Ranking nanobody variants against propanoyl-CoA C-acyltransferase

The target is propanoyl-CoA C-acyltransferase from Bacillaceae: MAEQSVHNMWQTIEEKLKNNPAPHQNMQGVYEVQLKDETDGVYQLEFDHGEITVYTTKEKEPLCILKMKTAHFNAFLKGELNSTTAFMTGKLKIDGQIGQALKLDQLLKQYDFSDI

The starting nanobody, numbered sequentially rather than by an antibody scheme: EVKLVESGGGLVQPGGSLRLSCAASGGSANFIMIGWYRQTPGKQRDLVADISVGGGIDYGDSVKGRFTISRDNTKNTVYLQMNSLKPEDTAVYYCARLDLFDYGDEEELVTYWGQGTQVTVSS

Computed backbone of the complex, before any changes:
């Protein structure tokens, strides 16, 4: 049940980013999200100049890795938890290129994820 | 080294007001956020209000409409105006700052916390 809900969440993310590529036209690289409370909870977002691919396994070396629980990631996408607050309160850990994690945060805020 | 010094806490009756201030010493070239967090015993620190480097402002849900964060244009000082205070607002209030240092091949997020100032709302 939780794995199906997580898959639906990532499908929605992929659909919204594909349907409106303009905000990520100038982005390239792989961003990894690790959902700490899910078995094999590794997901990757690959941007390539307006193209987006979601992987449900580790496929490529990421620019940065964002680690959090599923509920926190869902709240973040819905605008109920911002990334700075999550970081300051220990709900989010960032490894790798931290400036890129900030870019990803700014990108995702341009989309409406209230339906997930 | 950045140091944060809070002031303005105290005891106030329900419905009252307080104004907190936080003076930061040290440079501000790398900051990405400054603001206020609060904590009650046994719980995690929660967002009260913050200002990002781009000027955007966020508030915790329970304080929206009652609290106002502001920053002095000429100083490294941030203020929290707290109106219509409730017993639920009783906590230690921390000034907090987040900096990003970019060394070319590495990046580092550094958090700074003040010592905290007690706010108590009680009749």
């Amino acid at each position: 049940m939780a794995e199906q809900s997580v898959h639906n969440m990532w499908q929605t993310i992929e659909e919204k980013l594909k349907n409106n590529p303009a905000p990520h036209q100038n982005m390239q690289g792989v961003y990894e999200v690790q959902l700490k409370d899910e078995t094999d909870g590794v997901y990757q977002l690959e941007f390539d100049h307006g193209e987006i691919t979601v992987y449900t396994t580790k496929e490529k070396e990421p620019l940065c890795i964002l680690k959090m629980k599923t509920a926190h990631f869902n709240a973040f996408l819905k605008g109920e938890l911002n990334s700075t607050t999550a970081f300051m309160t220990g709900k989010l850990k960032i490894d790798g290129q931290i400036g890129q994690a900030l870019k990803l945060d700014q990108l995702l805020k341009q989309y409406d994820f209230s339906d997930i | 080294e950045v140091k944060l010094v809070e002031s303005g806490g105290g005891l106030v009756q329900p419905g009252g007001s307080l104004r907190l201030s936080c003076a930061a010493s040290g440079g501000s070239a790398n900051f990405i956020m400054i603001g206020w967090y609060r904590q009650t015993p046994g719980k995690q620190r929660d967002l009260v209000a913050d200002i990002s480097v781009g000027g955007g402002i966020d508030y915790g849900d329970s304080v929206k409409g009652r609290f106002t964060i502001s920053r002095d244009n000429t100083k490294n000082t941030v203020y929290l105006q707290m109106n219509s205070l409730k017993p639920e607002d009783t906590a230690v209030y921390y000034c907090a700052r987040l900096d990003l240092f970019d060394y070319g091949d590495e990046e580092e997020l550094v958090t700074y916390w003040g010592q905290g100032t007690q706010v108590t709302v009680s009749s």

Every structure and every effect on binding described here is a computed prediction, not a measurement.

Round 1. In the L109F variant, predicted recognition of the target is poorer than in the starting nanobody. Binder Leu109, in CDR3, rests against Phe87 and Ile98, two hydrophobic residues on the target's helices. With phenylalanine there, the nanobody cannot be placed reliably. The ring is still hydrophobic, so its size or flat shape is the likely problem. The start remains the parent sequence, meaning the best design so far, on which each new variant is built.

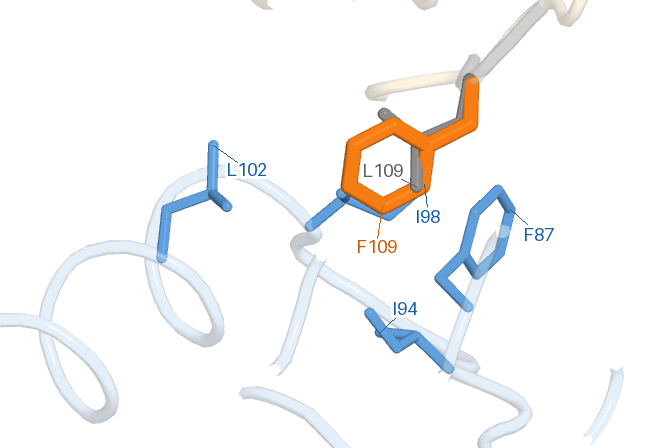
L109F laid onto the parent's pose near target Phe87, Ile94, Ile98 and Leu102, with the old side chain gray, the new one orange and target residues blue. The close-ups each come from a single predicted structure, whose polar contacts are dashed; the description keeps to bonds found in a majority of the models.

Round 2. Introduce L98I and what you get is a decline in predicted binding. Binder Leu98, also in CDR3, lies against target Phe87 and Met88, whereas the variant has no dependable docking arrangement. Isoleucine has the same atoms as leucine but branches closer to the backbone, which suggests that shape matters here as well as hydrophobicity. Leucine stays.

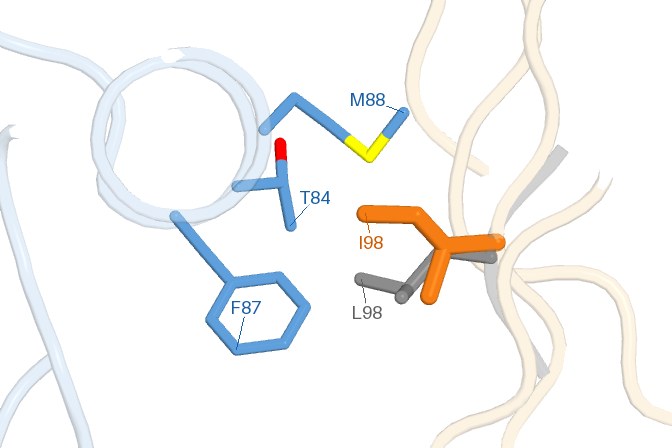
L98I beside target Thr84, Phe87 and Met88.

Round 3. The predicted binding verdict for R97K in the binder: greatly worsened. Arg97 of CDR3 only grazes target Met88, yet with lysine the placement of the whole nanobody becomes uncertain. The charge is preserved, and so faint a contact does not explain the loss. Arginine may support the loop's own conformation, and it is retained.

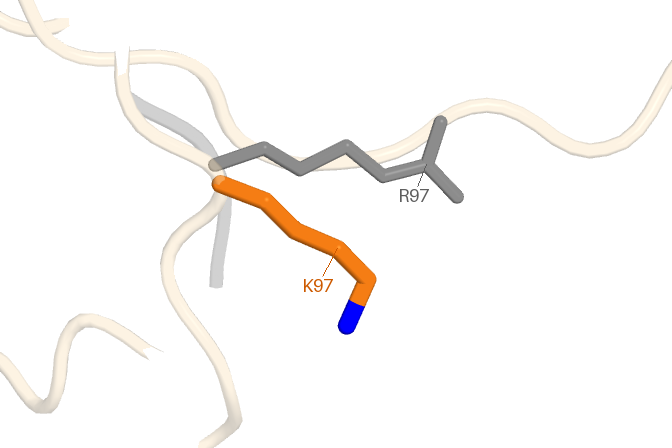
R97K in the binder, with no target residue close enough to be drawn.

Round 4. In the T111G variant, modelled recognition is improved over the parent sequence. Binder Thr111, in CDR3, sits against target Phe87 and Met88, while glycine just brushes Met88. Binder Tyr37 also loses its contact with target Thr89. Less contact thus gives a better result, perhaps because removing the side chain relieves crowding or frees the backbone. T111G is carried forward.

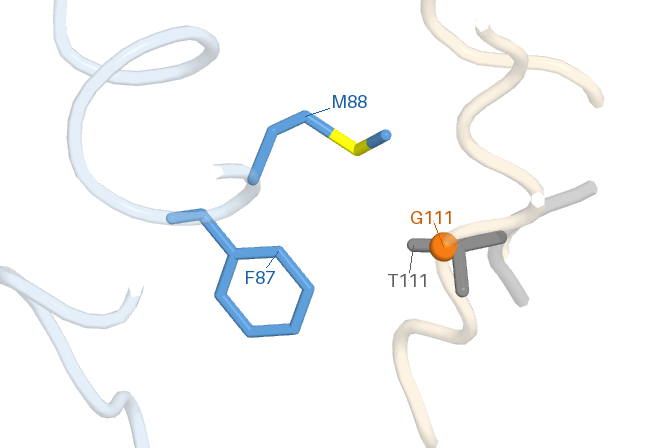
T111G next to target Phe87 and Met88.

Round 5. Introducing E108K gives an improvement in computed binding. This CDR3 position makes only glancing contact with target Ile98, both before and after, so the contacts do not account for the gain. Reversing the charge could ease repulsion within the very acidic loop or alter longer-range electrostatics. E108K joins the parent sequence.

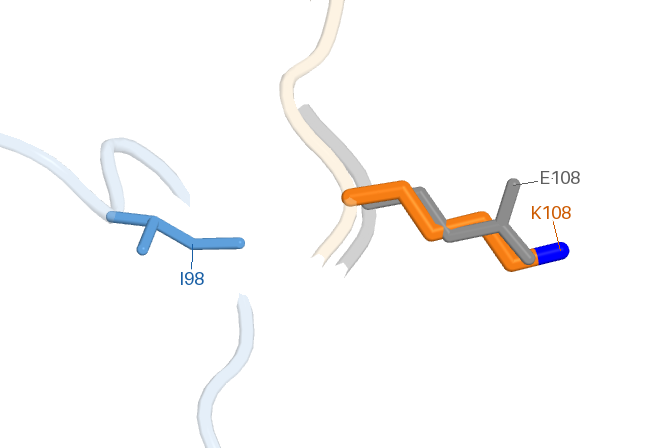
E108K near target Ile98.

Round 6. For D58Q, the verdict on predicted binding is that it worsens. Binder Asp58, in CDR2, forms a hydrogen bond with Asn82 in a target loop. Glutamine finds no lasting partner on the target, and the nanobody shifts position. The short carboxylate probably helps set the binding orientation in a way that the longer, neutral amide cannot. Aspartate is kept.

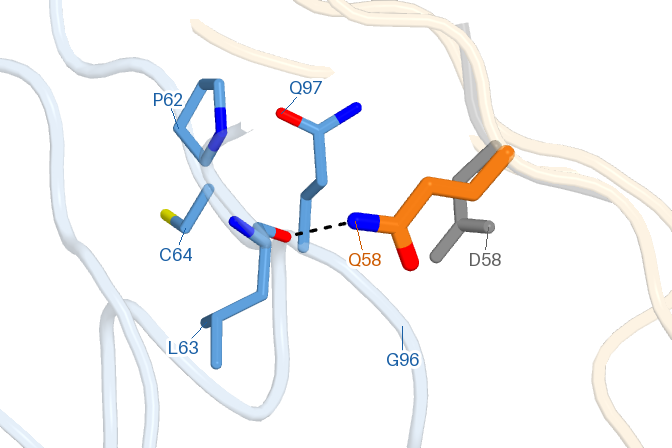
D58Q, with the parent binder laid onto the variant's pose, near target Pro62, Leu63, Cys64, Gly96 and Gln97.

Round 7. In the R97L+L98N+E107V variant, expected recognition is far poorer than in the parent sequence. In the parent's CDR3, Arg97 skims target Met88, and Leu98 nestles among target Thr84, Phe87 and Met88. Binder Glu107 leans on target Ile98 and hydrogen-bonds to the backbone of Ile98 and Gly99. The variant, which removes two charges and makes a hydrophobic position polar, yields no trustworthy pose. This round cannot divide the blame, and all three mutations are dropped.

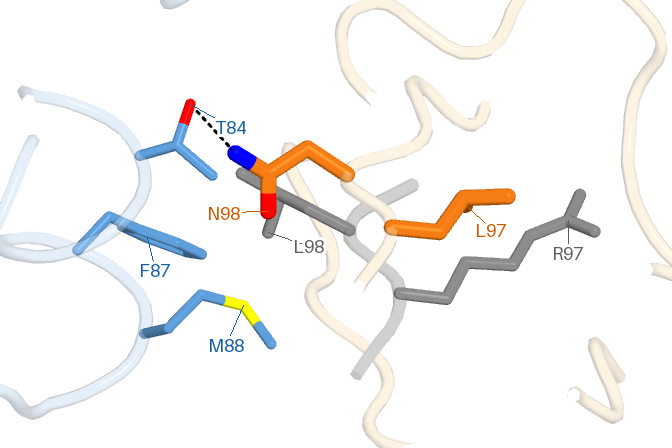
R97L and L98N with target Thr84, Phe87 and Met88.

Round 8. Introduce M33L and the result is a steep decline in predicted binding. Binder Met33, in CDR1, reaches target Thr84 and Met88. Leucine keeps only Thr84, and binder Leu98 loses its own contact with that threonine. A bulky, branched side chain may fit less easily than flexible methionine and disturb the neighboring packing. The parent sequence is unchanged.

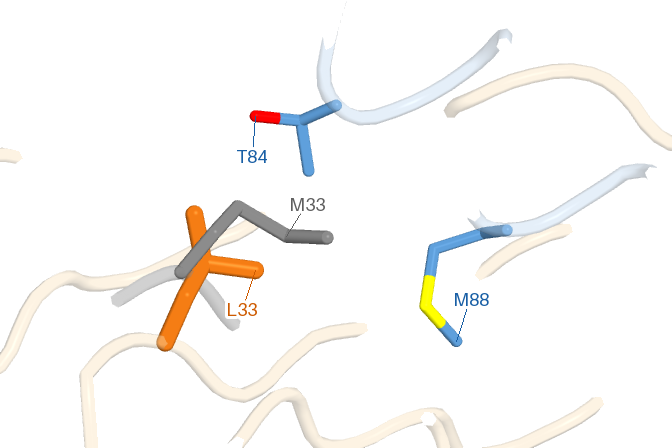
M33L facing target Thr84 and Met88.

Round 9. The computed binding verdict for M33Y: worsened. Like leucine, tyrosine touches target Thr84 but not Met88, and binder Leu98 again parts from Thr84. The penalty is milder than with leucine, so volume alone cannot order these results, although a rigid ring may still be awkward to accommodate. The mutation is set aside.

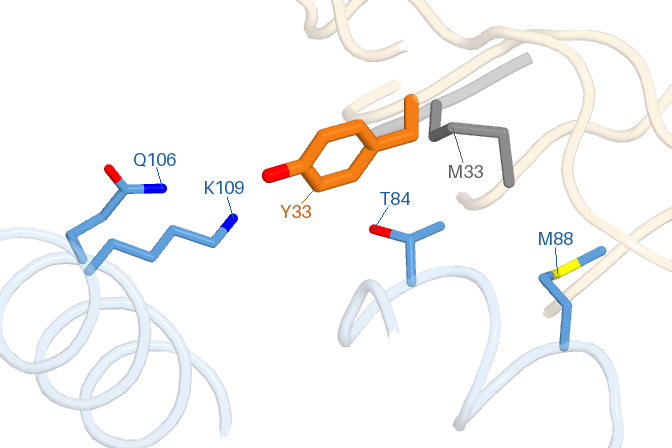
M33Y with target Thr84, Met88, Gln106 and Lys109.

Round 10. In the L109Y variant, predicted recognition is much poorer than in the parent sequence. The binder's leucine spans target Phe87 and Ile98, but with tyrosine no well-defined complex emerges. Together with round 1, this suggests that the site accommodates aromatic rings badly, and burying a hydroxyl may add to the cost. Leucine remains.

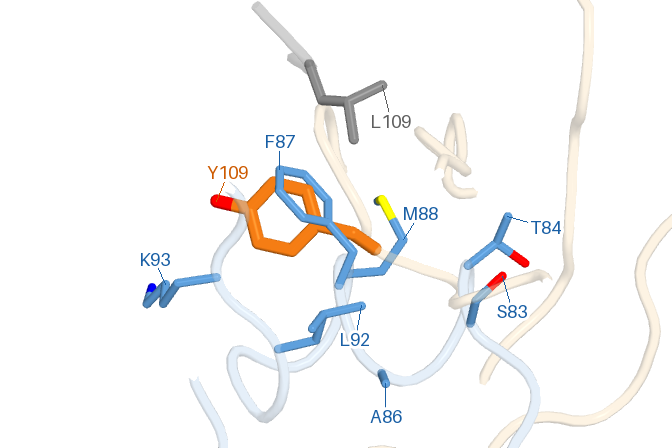
L109Y laid onto the parent's pose, with target residues including Thr84, Phe87, Met88 and Leu92.

Round 11. Introduce L98N alone and you get a large decline in modelled binding. Asparagine still lies against target Phe87 and Met88 but gives up leucine's contact with Thr84. An amide facing these nonpolar side chains probably sheds water without gaining hydrogen bonds in return. This mutation could be enough to explain round 7, though that does not show the other two to be harmless. It is not kept.

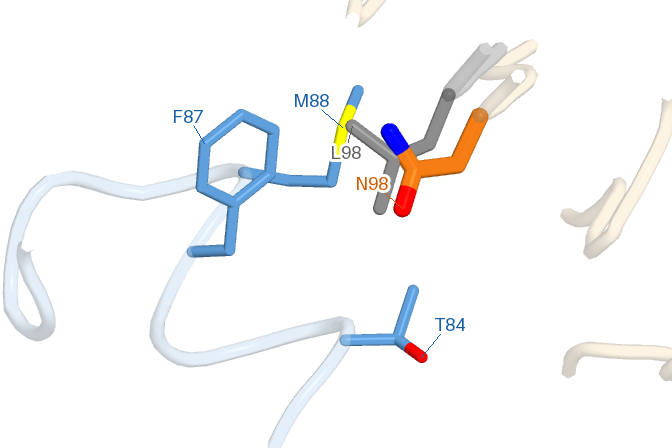
L98N among target Thr84, Phe87 and Met88.

Round 12. The verdict for L109I is that predicted binding worsens sharply. Leucine's fit against target Phe87 and Ile98 gives way to a complex whose arrangement is uncertain. As at binder position 98, an isomer is no substitute, probably because moving the branch changes both the reach of the side chain and the backbone shapes it prefers. The parent sequence stands.

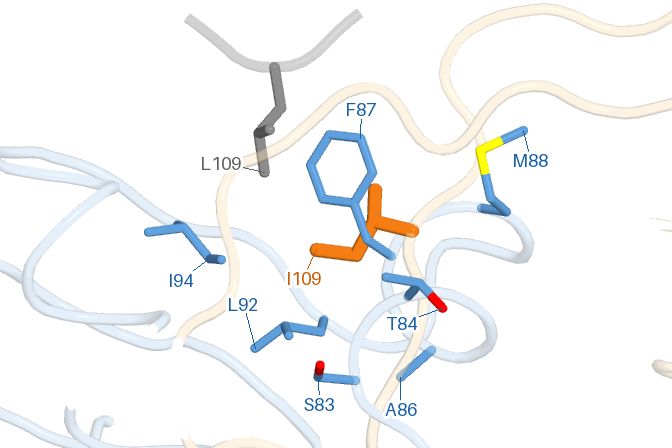
L109I laid onto the parent's pose, with target residues including Thr84, Phe87, Met88 and Ile94.

Round 13. In the D50I variant, computed recognition is far poorer than in the parent sequence. Binder Asp50, in CDR2, hydrogen-bonds to target Thr84. Isoleucine makes only marginal contact with target Asn82 and Thr84, and the nanobody moves. It appears to give up a polar bond without supplying useful packing in exchange, and it is discarded.

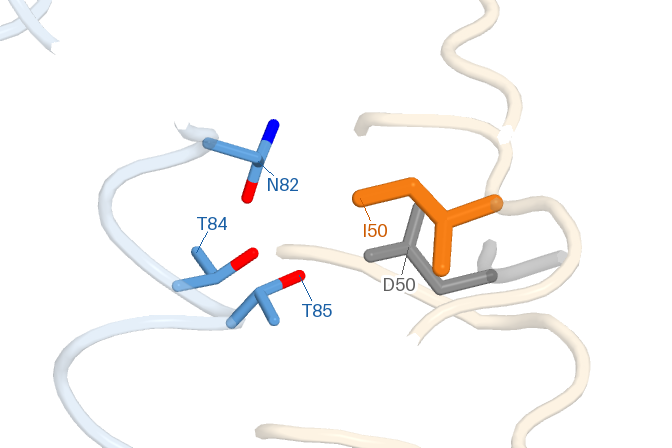
D50I near target Asn82, Thr84 and Thr85.

Round 14. Introducing D50T brings a large decline in predicted binding. Threonine's hydroxyl could in principle replace the aspartate's bond to target Thr84, but the variant settles into no reliable position. Polarity alone is therefore insufficient. Threonine and isoleucine both branch at the beta carbon, a shape that may be unsuitable here. Aspartate stays in the parent sequence.

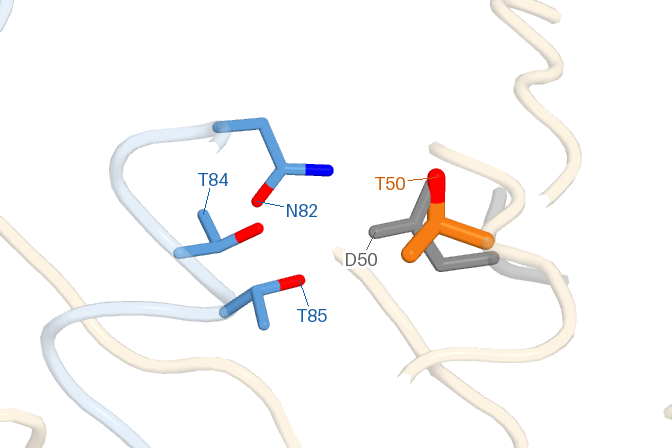
D50T laid onto the parent's pose beside target Asn82, Thr84 and Thr85.

Round 15. The predicted binding verdict for M33V: improved. Valine keeps methionine's contact with target Thr84 and loses the one with Met88. Leucine and tyrosine do the same, so losing Met88 cannot by itself explain their penalties. With valine, however, binder Leu98 stays against target Thr84, suggesting that a compact residue leaves room for CDR3 to pack. M33V is carried forward.

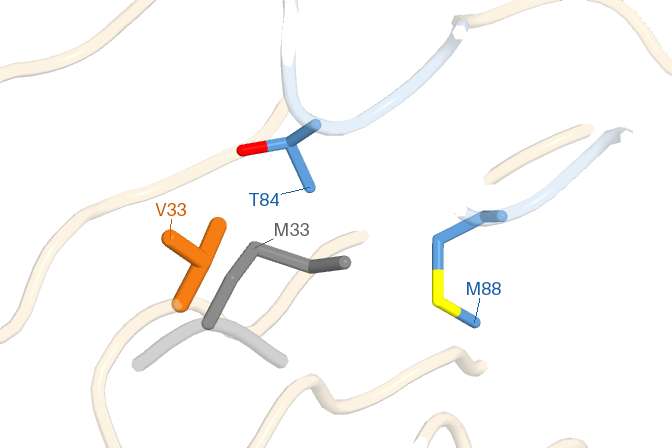
M33V with target Thr84 and Met88.

Round 16. In the V33G+D50L+F101V variant, modelled recognition is improved over the parent sequence. Binder Gly33 retains only a trace of valine's contact with target Thr84. Binder Asp50, which in this parent hydrogen-bonds to target Asn82, becomes a leucine that rests on both Asn82 and Thr84. CDR3 position 101 has no persistent target contact with either side chain. Elsewhere, binder Glu107 loses its packing against target Ile98 and its bonds to the backbone of Ile98 and Gly99.

Leucine has no beta branch, and glycine may make space for it, which could explain the contrast with rounds 13 and 14. None of these mutations is tested alone, however, so the credit belongs to the set. All three enter the parent sequence.

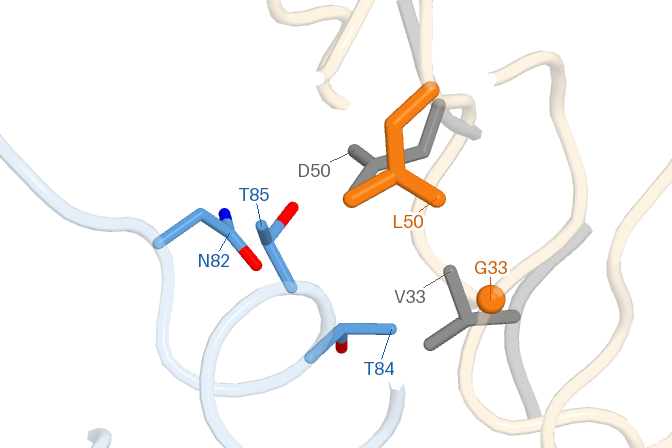
V33G and D50L beside target Asn82, Thr84 and Thr85.

Round 17. Introduce L109E and what you get is a severe decline in predicted binding. Glutamate touches target Phe87 and Ile98, just as leucine does, so the likely difference is chemical. Holding a charged carboxylate against two hydrophobic side chains is costly, even when the contacts look preserved. The mutation is rejected.

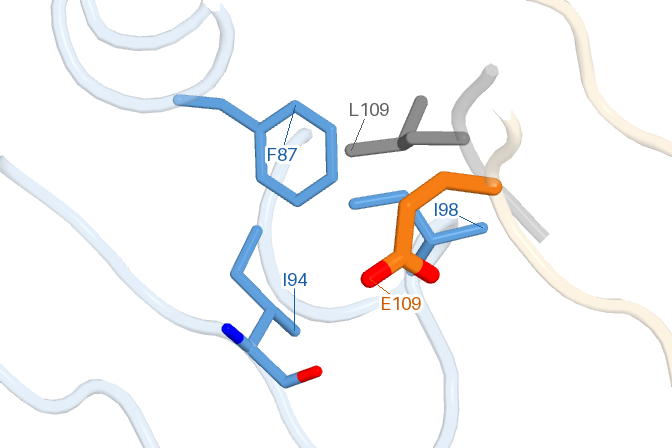
L109E with target Phe87, Ile94 and Ile98.

The best design overall is the round 16 variant, whose predicted binding is far better than that of the start and whose interface is modelled with confidence. It differs from the start by M33G+D50L+F101V+E108K+T111G.

Its sequence: EVKLVESGGGLVQPGGSLRLSCAASGGSANFIGIGWYRQTPGKQRDLVALISVGGGIDYGDSVKGRFTISRDNTKNTVYLQMNSLKPEDTAVYYCARLDLVDYGDEEKLVGYWGQGTQVTVSS

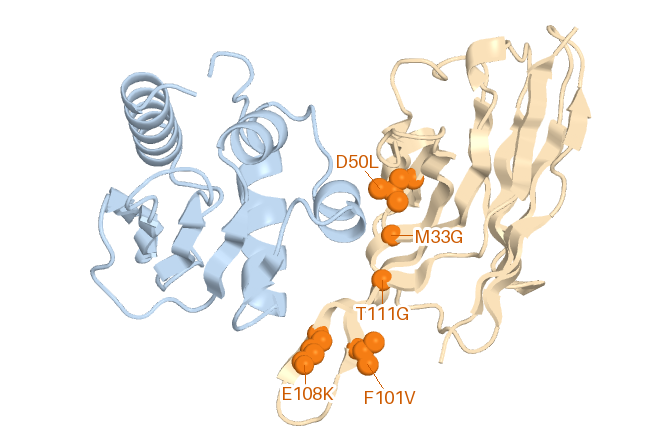
The whole final complex, with the target pale blue, the binder pale orange and the side chains that differ from the start as orange spheres.

What does this target want from a binder? The predictions favor closely fitted hydrophobic side chains over the helical surface formed by target Thr84, Phe87, Met88 and Ile98. Binder Leu98 covers the first three, and binder Leu109 bridges Phe87 and Ile98. Both positions favor leucine over every replacement tried: isoleucine at either, asparagine at 98, and aromatic rings or glutamate at 109. Binder Leu100 on target Ile98 and framework Trp113 on target Met88 complete the patch, although neither is varied here.

Around this core, the predictions favor keeping binder Asp58 for its hydrogen bond to target Asn82. The final model also bonds the binder's framework Tyr37 to target Thr85 and its Gln44 to target Lys91, both untested by mutation. Binder position 33 favors a small residue over leucine or tyrosine. Position 50 accepts aspartate, or leucine in the company of Gly33 and Val101, while isoleucine and threonine fare badly in the Met33 background.

Finally, the predictions favor binder Arg97, Lys108 and Gly111, although these CDR3 residues make little contact with the target. They caution against assuming that a conservative mutation is safe, or that more contact is always better.